The target is the VirK protein from Burkholderiaceae, or possibly one domain of it.

Target sequence: MVRKNSIVSSLVLSVAITSGTSFANANSSEGAFLESAVMAGKDIRVILDLSRCIEHGTQIPGPAVRGSVRPDTFMILSDHSIAFSNTHFTVPADNKPVQEFMKYRANGDGKVEFQTMVLDPINFSVLRKNQYDCEVNKGVKFFW

Starting minibinder sequence: MLENLSQDTLIELVFALDDYLDEARERAEGASAEEAEEIMNSEDVRIARRLLEEVERELIARS

The predicted pose of the binder on its target:
């Protein structure tokens, strides 16, 4: 009696459809891509719209303030968040000069912490301080 | 043409385009693989991506 082995040829799934978890726009600013851009020395631009951010500790949108900054220096922290700041000396409407500090911390999960401080230019006392909770591509965007 | 828009308008446009593209991605995530590809390859999404690139390029040129 002749045995007939019928082996159904297994089609090996050699096509791994990697559904890209990369849903970033052109010039992606997700945490891993931003860190790589910093390490590559890319000329990174930052734009913000505080009305798309939340005043820290509240549910209140920030003011309708839009701006751009071109940071010179970034610091990659031990938790892989990326910190940078800028400062400028400015004269508000009351003609009393102040020092303004803006501090950003971009976390790997797409959250961006933004803090502003207005300092007395002589004794450096804090005159005003604000903090905003932003998200990448929602209120703060990095591109290069 | 983008050269005539204020920086404030260009920034507003970037975030509006990102919102649109995020909404398209959310619809695609809730759809079958075939429908998701159709959404993400649609004319409107293609135009939005291209415009976003052009606005970003304009912002770079001004900085």
């Amino acid at each position: 009696m002749v045995r007939k082995n019928s082996i159904v040829s297994s089609l090996v799934l050699s096509v791994a459809i990697t559904s890209g978890t990369s849903f970033a726009n052109a010039n992606s600013s997700e945490g891993a891509f931003l860190e790589s851009a910093v390490m590559a020395g890319k000329d990174i631009r930052v734009i913000l719209d505080l009305s798309r951010c939340i005043e820290h500790g509240t549910q209140i949108p920030g003011p309708a303030v839009r701006g751009s900054v071109r940071p010179d220096t970034f610091m990659i922290l031990s938790d892989h968040s990326i910190a940078f700041s800028n400062t400028h000396f400015t004269v508000p409407a009351d003609n009393k000069p102040v020092q303004e500090f803006m501090k950003y911390r971009a976390n790997g999960d797409g959250k961006v912490e933004f803090q502003t401080m207005v300092l007395d230019p002589i004794n450096f006392s804090v005159l005003r301080k604000n903090q905003y909770d932003c998200e990448v591509n929602k209120g703060v965007k990095f591109f290069w | 043409m983008l050269e005539n828009l204020s920086q404030d308008t260009l920034i507003e446009l970037v975030f509006a385009l990102d919102d649109y593209l995020d909404e398209a991605r959310e619809r695609a995530e809730g759809a079958s693989a075939e429908e998701a590809e159709e959404i993400m390859n649609s004319e409107d999404v293609r135009i939005a991506r291209r415009l976003l690139e052009e606005v970003e390029r304009e912002l770079i040129a001004r900085s």

All structures and changes in binding described here are predictions from a computational model, and none is an experimental observation.

The first mutant combines I11Y, A16G, L21I and R25W. Binder I11 lies against target I47, R66 and G67, and binder R25 against target F23, while the other two residues make little or no contact. The modelled interaction gets much weaker, and no reliable pose emerges. Tyrosine may be too large for position 11, and glycine may loosen the first helix.

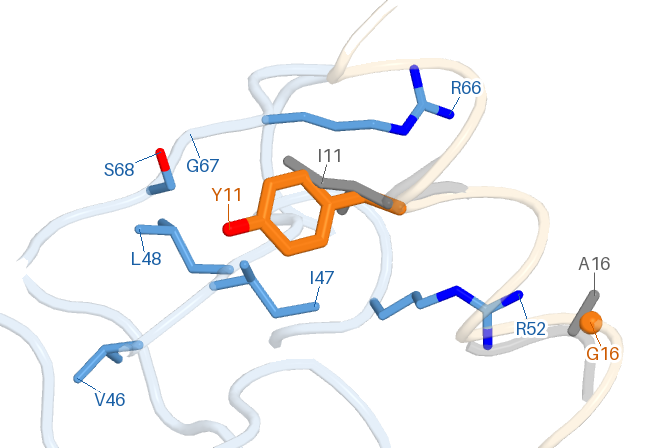
I11Y and A16G overlaid on the earlier pose near target I47, R52 and R66, with old side chains gray, new ones orange and target residues blue. Only one of the repeated predictions is pictured each time, with dashes for its possible hydrogen bonds; only those that persist from model to model count as bonds in the text.

E56V and I60V both fall in the binder's third helix. E56 forms a salt bridge with target K141 and touches F143, and I60 rests on target R45 and F143. Computed binding drops sharply, leaving the binder's position uncertain. Valine carries no charge and may be too short at either site.

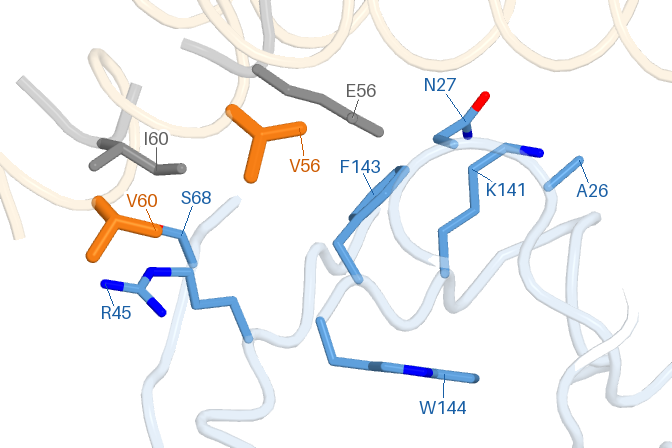
E56V and I60V with target R45, K141 and F143.

Next, I11D and E56M alter the binder's contacts with target I47 and K141, respectively. The modelled interaction is far weaker, with no dependable placement. A charge arriving at a hydrophobic contact and a charge leaving a salt bridge could each be costly.

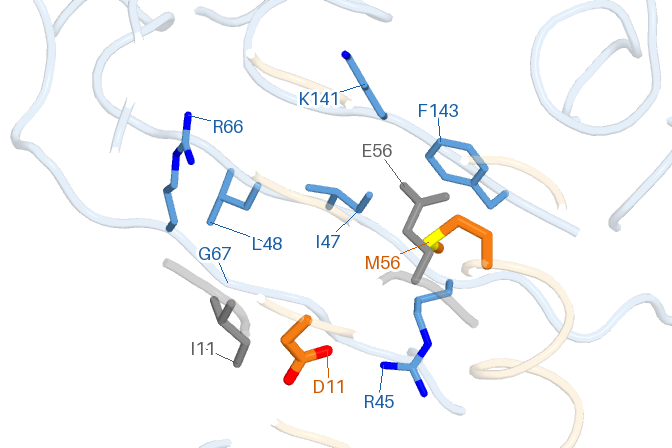
E56M and I11D with target I47, R66, K141 and F143.

F15K comes paired with D19Y. Binder F15 is enclosed by target I47 to D49, R52 and N137 to K141, and binder D19 pairs with target R52 and K138. Computed binding goes down steeply, and the model cannot settle on a pose. Lysine probably replaces the ring poorly among these basic neighbors, and tyrosine cannot form salt bridges.

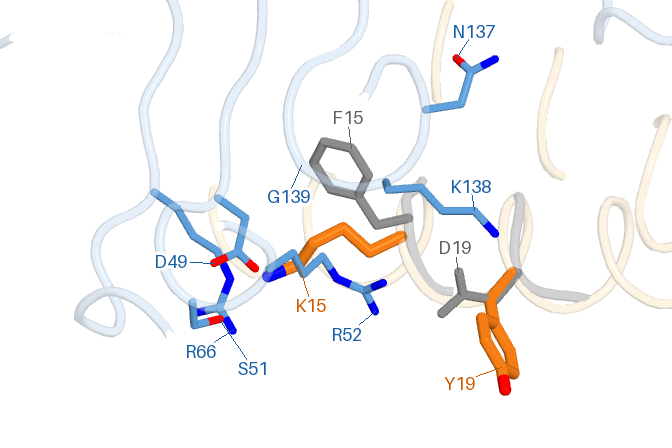
F15K and D19Y overlaid on the earlier pose beside target D49, R52 and K138.

Another mutant carries D8W, D18Q, E56F and L59M. Binder D8 pairs with target R66, binder D18 and E56 with target K141, and binder L59 touches target I47 and F143. The modelled interaction weakens greatly, and the arrangement is unresolved. Removing both acidic partners of K141 may be too much, although no substitution is isolated.

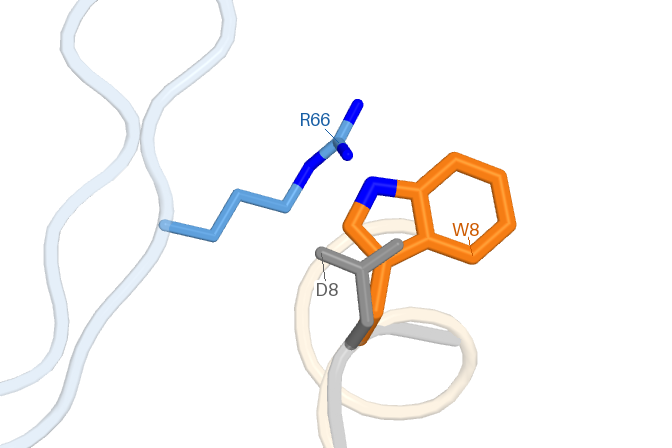
D8W overlaid on the earlier pose beside target R66.

Q7L and F15H replace the binder glutamine that hydrogen-bonds to target S68 and the ring lying between target I47 and K138. Computed binding falls a long way, without a trustworthy pose. Leucine's side chain cannot hydrogen-bond, and histidine may be too small and polar to stand in for phenylalanine.

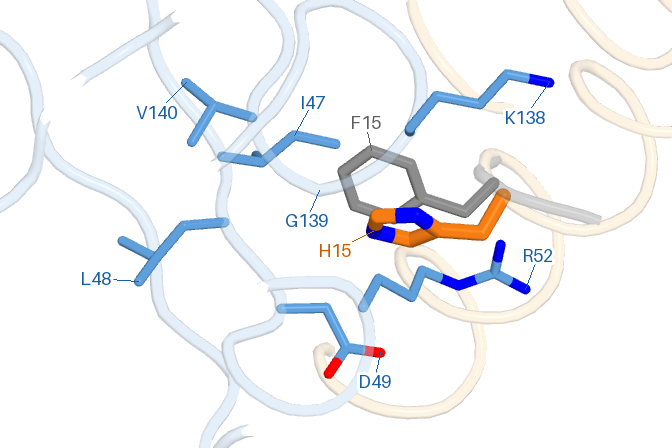
F15H overlaid on the earlier pose among target I47, D49, R52 and K138.

V14G and E56D shorten two binder residues near target K141: V14 touches it and target I47, while E56 bridges to it. The modelled interaction becomes much weaker, and the docking is uncertain. Glycine likely leaves a gap, and aspartate may keep the charge without the necessary reach.

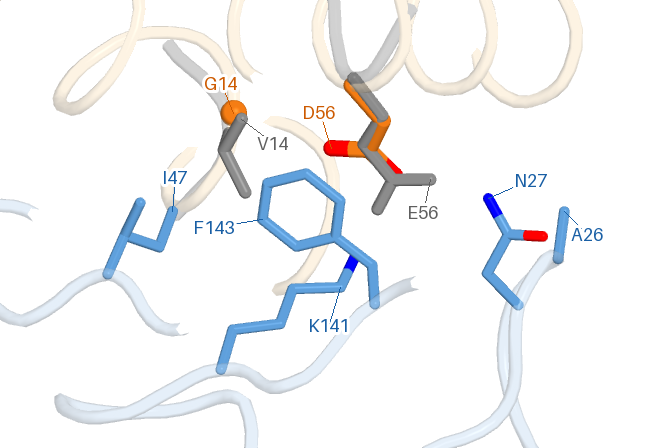
E56D and V14G with target I47, K141 and F143.

With D8Y and I60K, the changes fall on the binder's salt bridge to target R66 and its contact with target R45 and F143. Computed binding goes down, and no pose is well supported. One plausible cost is a positive lysine beside the positive R45.

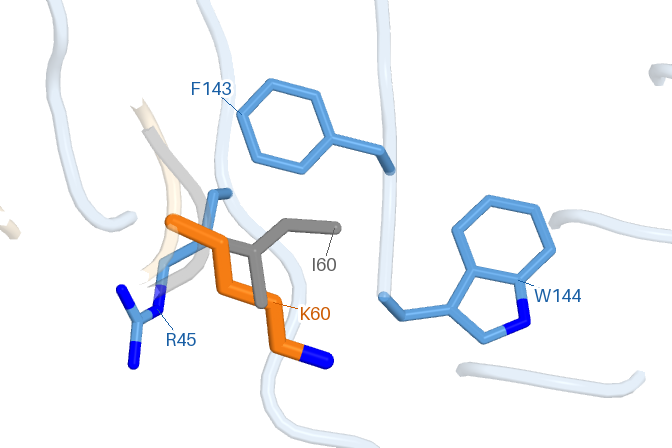
I60K with target R45, F143 and W144.

Q7K and I60T involve the binder's hydrogen bond to target S68 and, again, its contact with target R45 and F143. Here the modelled interaction weakens substantially, and the binder finds no convincing position. Threonine offers less hydrophobic surface, and lysine adds positive charge against an already basic face.

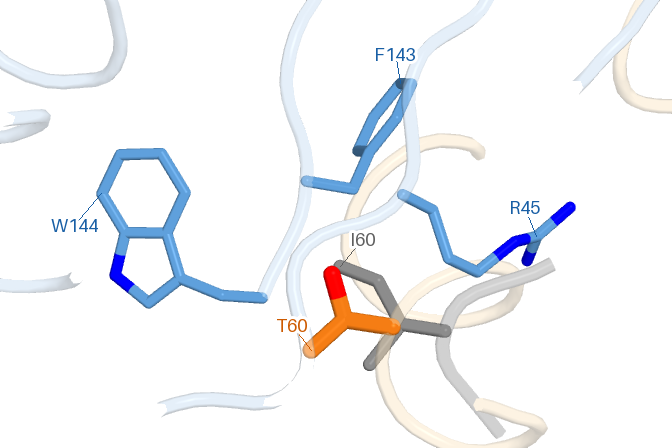
I60T with target R45, F143 and W144.

F15V, L52Y, I60W and S63M are introduced together. Binder F15 occupies the pocket by target I47, binder L52 only grazes target K141, and binder I60 and S63 both meet target R45, the serine by a hydrogen bond. Computed binding is far lower, with the pose undetermined. Valine probably underfills the pocket, though the other substitutions may contribute.

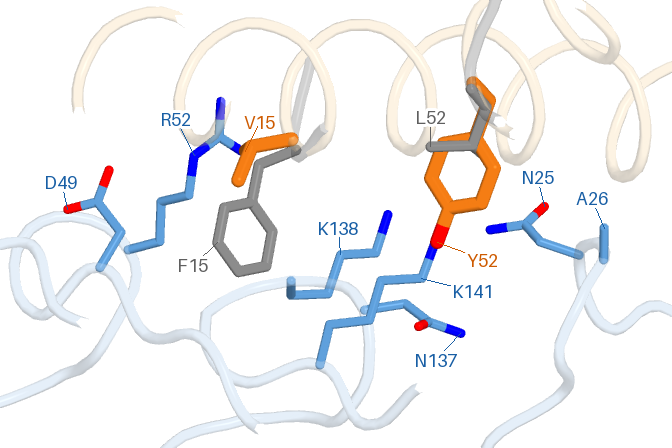
F15V and L52Y overlaid on the earlier pose near target R52, K138 and K141.

I11V, V14F, F15S and R25H all lie on the first helix. Binder I11, V14 and F15 surround target I47, and binder R25 touches target F23. The result is a much weaker modelled interaction and no credible pose. A ring at position 14 apparently cannot make up for the accompanying changes, which include smaller side chains at 11 and 15.

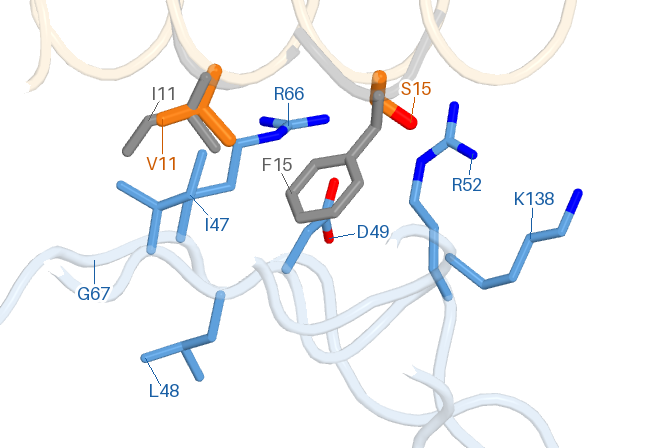
F15S and I11V overlaid on the earlier pose near target I47, R52 and R66.

I11V recurs with D22K, R25E and E53R. Besides binder I11 at target I47, these affect binder D22, paired with target K138, binder R25, at target F23, and binder E53, which has no lasting contact. Computed binding declines heavily, and placement is unreliable. Among the charge reversals, D22K could turn attraction to K138 into repulsion.

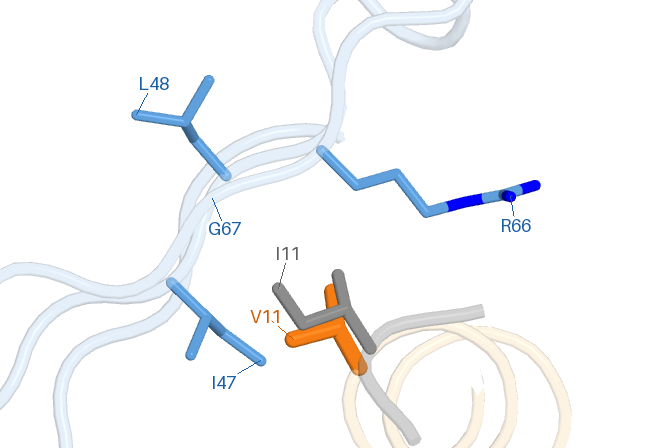
I11V with target I47, L48, R66 and G67.

The following mutant has D8N, E12D, E53F and I60L. Binder D8 and E12 both pair with target R66, binder E53 makes no steady contact, and binder I60 meets target R45 and F143. The modelled interaction gets weaker. In a shifted pose, binder N8 touches R66 without a salt bridge, while binder D12 keeps its bridge but nears the like-charged target D49. Binder L60 adds target W144 and a backbone hydrogen bond to R45, and F53 stays clear. Losing the hydrogen bonds from binder Q7 to target S68 and binder S63 to R45 may outweigh the gains.

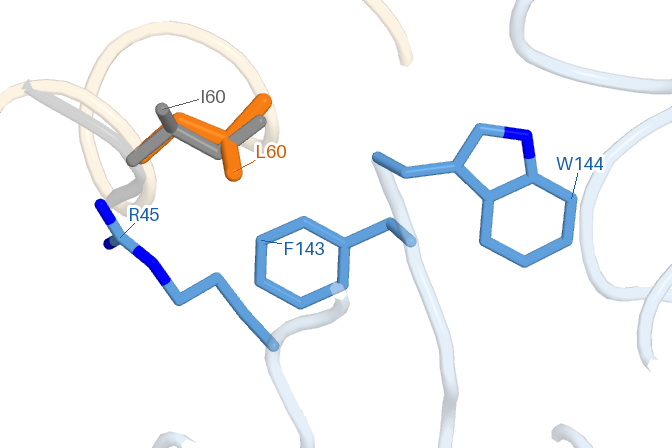
I60L with target R45, F143 and W144, the old binder overlaid on the new pose.

E56F and L59F place rings where binder E56 pairs with target K141 and binder L59 touches target I47 and F143. Computed binding decreases, and the model offers no firm pose. The missing salt bridge is a possible cause, as is crowding around F143. No mutant has displaced the starting sequence as the best design so far.

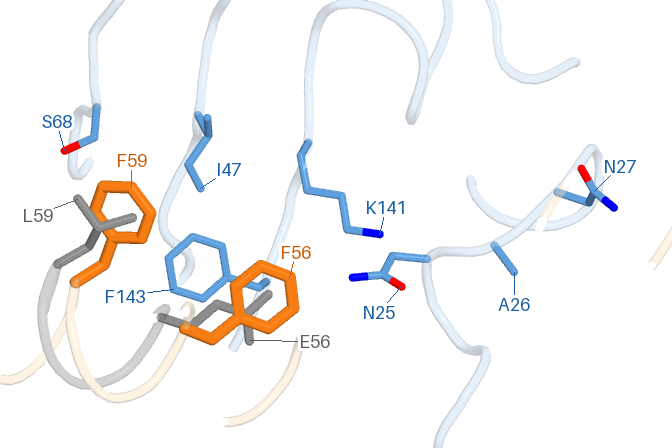
E56F and L59F with target I47, S68, K141 and F143.

L59F is then combined with E12D, V14I and D18Q. Binder L59 and V14 share target I47, binder E12 pairs with target R66, and binder D18 with target K141. The modelled interaction gets much stronger, and this becomes the best design so far, carrying all four substitutions forward. Binder F59 spans target R45, I47, S68 and F143, binder I14 now reaches F143, and binder I60 gains target W144. Binder Q18 gives up the salt bridge but touches target N137 and K141. Binder D12 still bridges to R66, despite nearby target D49, whereas binder D8 no longer does. Fuller coverage of I47 and F143, with binder E56 retained, is a likely explanation, but no single substitution can be credited.

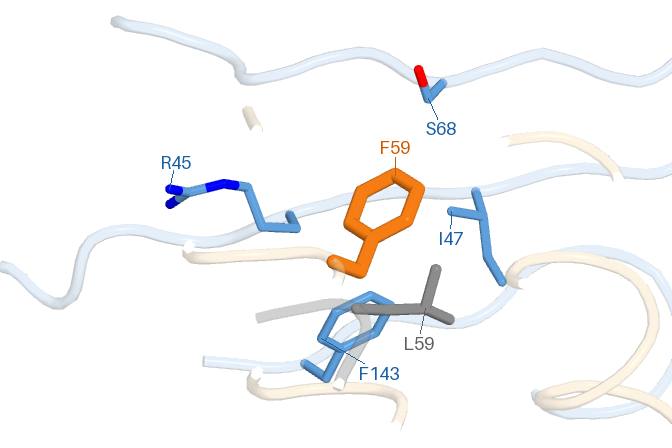
L59F with target R45, I47, S68 and F143.

On this background come A16V, R49E, E56A and F59V. Binder A16 only brushes target R52, binder R49 has no stable contact, binder E56 pairs with target K141, and binder F59 extends from target R45 to F143. Computed binding goes down sharply. The pose shifts, and binder V59 retains only target I47. Binder A56 touches target F23 and F143, and binder Q7 loses its hydrogen bond to target S68. Losing the ring and the salt bridge probably outweighs a new hydrogen bond from binder Q18 to K141.

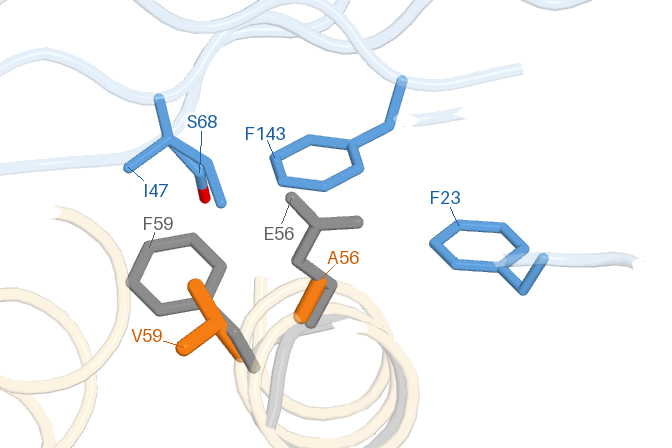
F59V and E56A with target F23, I47, S68 and F143, the old binder overlaid on the new pose.

D8N and S63Q alter binder D8, now simply resting against target R66, and binder S63, which hydrogen-bonds to target R45 and, through a backbone contact, R70. The modelled interaction is essentially unchanged, so the best design so far stands. Binder N8 still touches R66, and binder Q63 lies against R45 without those bonds. Either both positions are tolerant or the effects cancel.

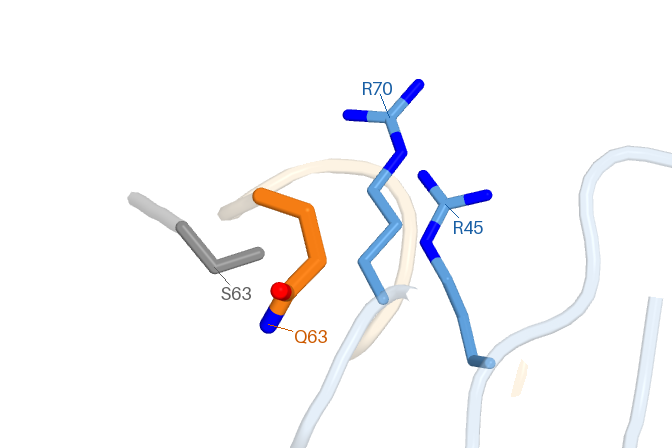
S63Q with target R45 and R70.

D8N is also tried with E54A, which pairs the binder residue beside target R66 with one lacking any steady target contact. Computed binding goes up, and both substitutions pass into the best design so far. The pose shifts, but binder N8 still meets R66 and binder A54 stays off the interface. The contacts do not explain the gain, though alanine may help stabilize the third helix.

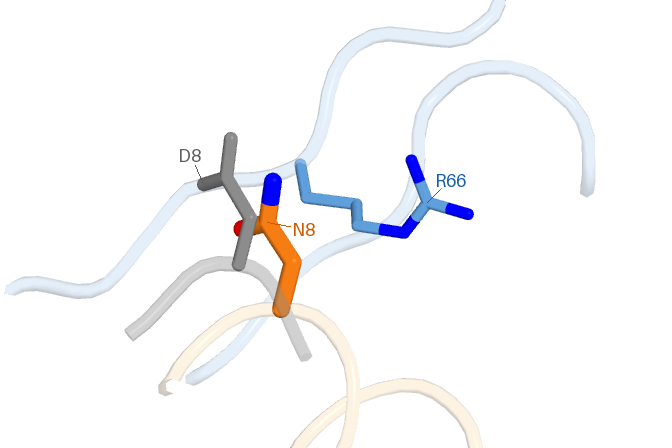
D8N with target R66.

N8D, A16V, E29G and E56A form the next mutant. Binder N8 touches target R66, binder A16 skims target R52, binder E29 makes no persistent contact, and binder E56 bridges to target K141 and touches F143. The modelled interaction weakens greatly. In a different pose, binder D8 regains its salt bridge to R66, while binder A56 keeps only F143. Every mutant that replaces E56 fares worse, which suggests that its salt bridge matters, although it is never changed alone.

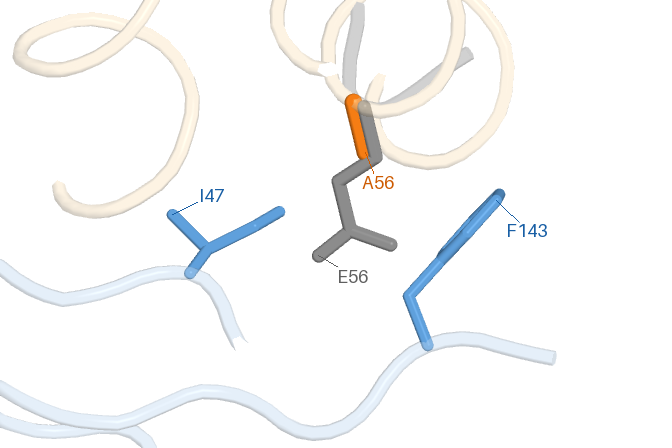
E56A with target I47 and F143, the old binder overlaid on the new pose.

The best design overall carries D8N, E12D, V14I, D18Q, E54A and L59F. Its computed binding is far stronger than that of the starting design, and its interface is predicted with confidence.

Final sequence: MLENLSQNTLIDLIFALQDYLDEARERAEGASAEEAEEIMNSEDVRIARRLLEAVEREFIARS

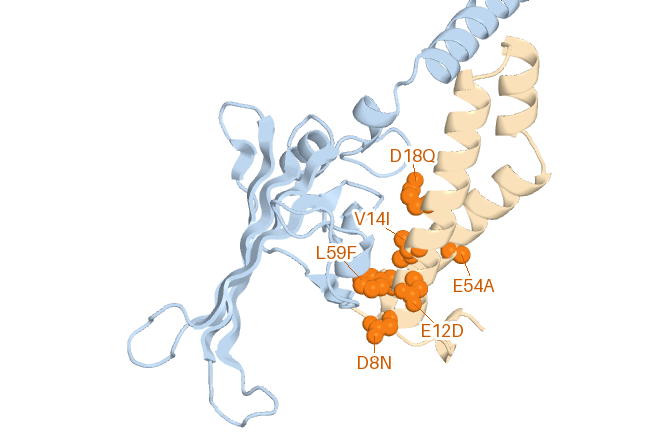
The final complex, with the target pale blue, the binder pale orange and side chains that differ from the start as orange spheres.

For this target, the predictions favor a hydrophobic center bordered by acidic residues. Binder F15 fills the pocket between target I47 to R52 and N137 to K141. Isoleucines at binder positions 11 and 14 cover target I47, while a phenylalanine at 59 and an isoleucine at 60 cover target R45 and F143. Around them, binder D12 pairs with target R66, D19 with target R52, D22 with target K138, and the longer E56 with target K141. Binder Q7 and S63 add hydrogen bonds to target S68 and R45, and neutral amides are accommodated at binder positions 8 and 18.

The predictions disfavor smaller or polar side chains in the hydrophobic center, very bulky ones at binder positions 11 and 60, added positive charge facing the target's arginines and lysines, and any of the tested replacements for binder E56. Because every mutant combines substitutions, these preferences are inferences from recurring patterns.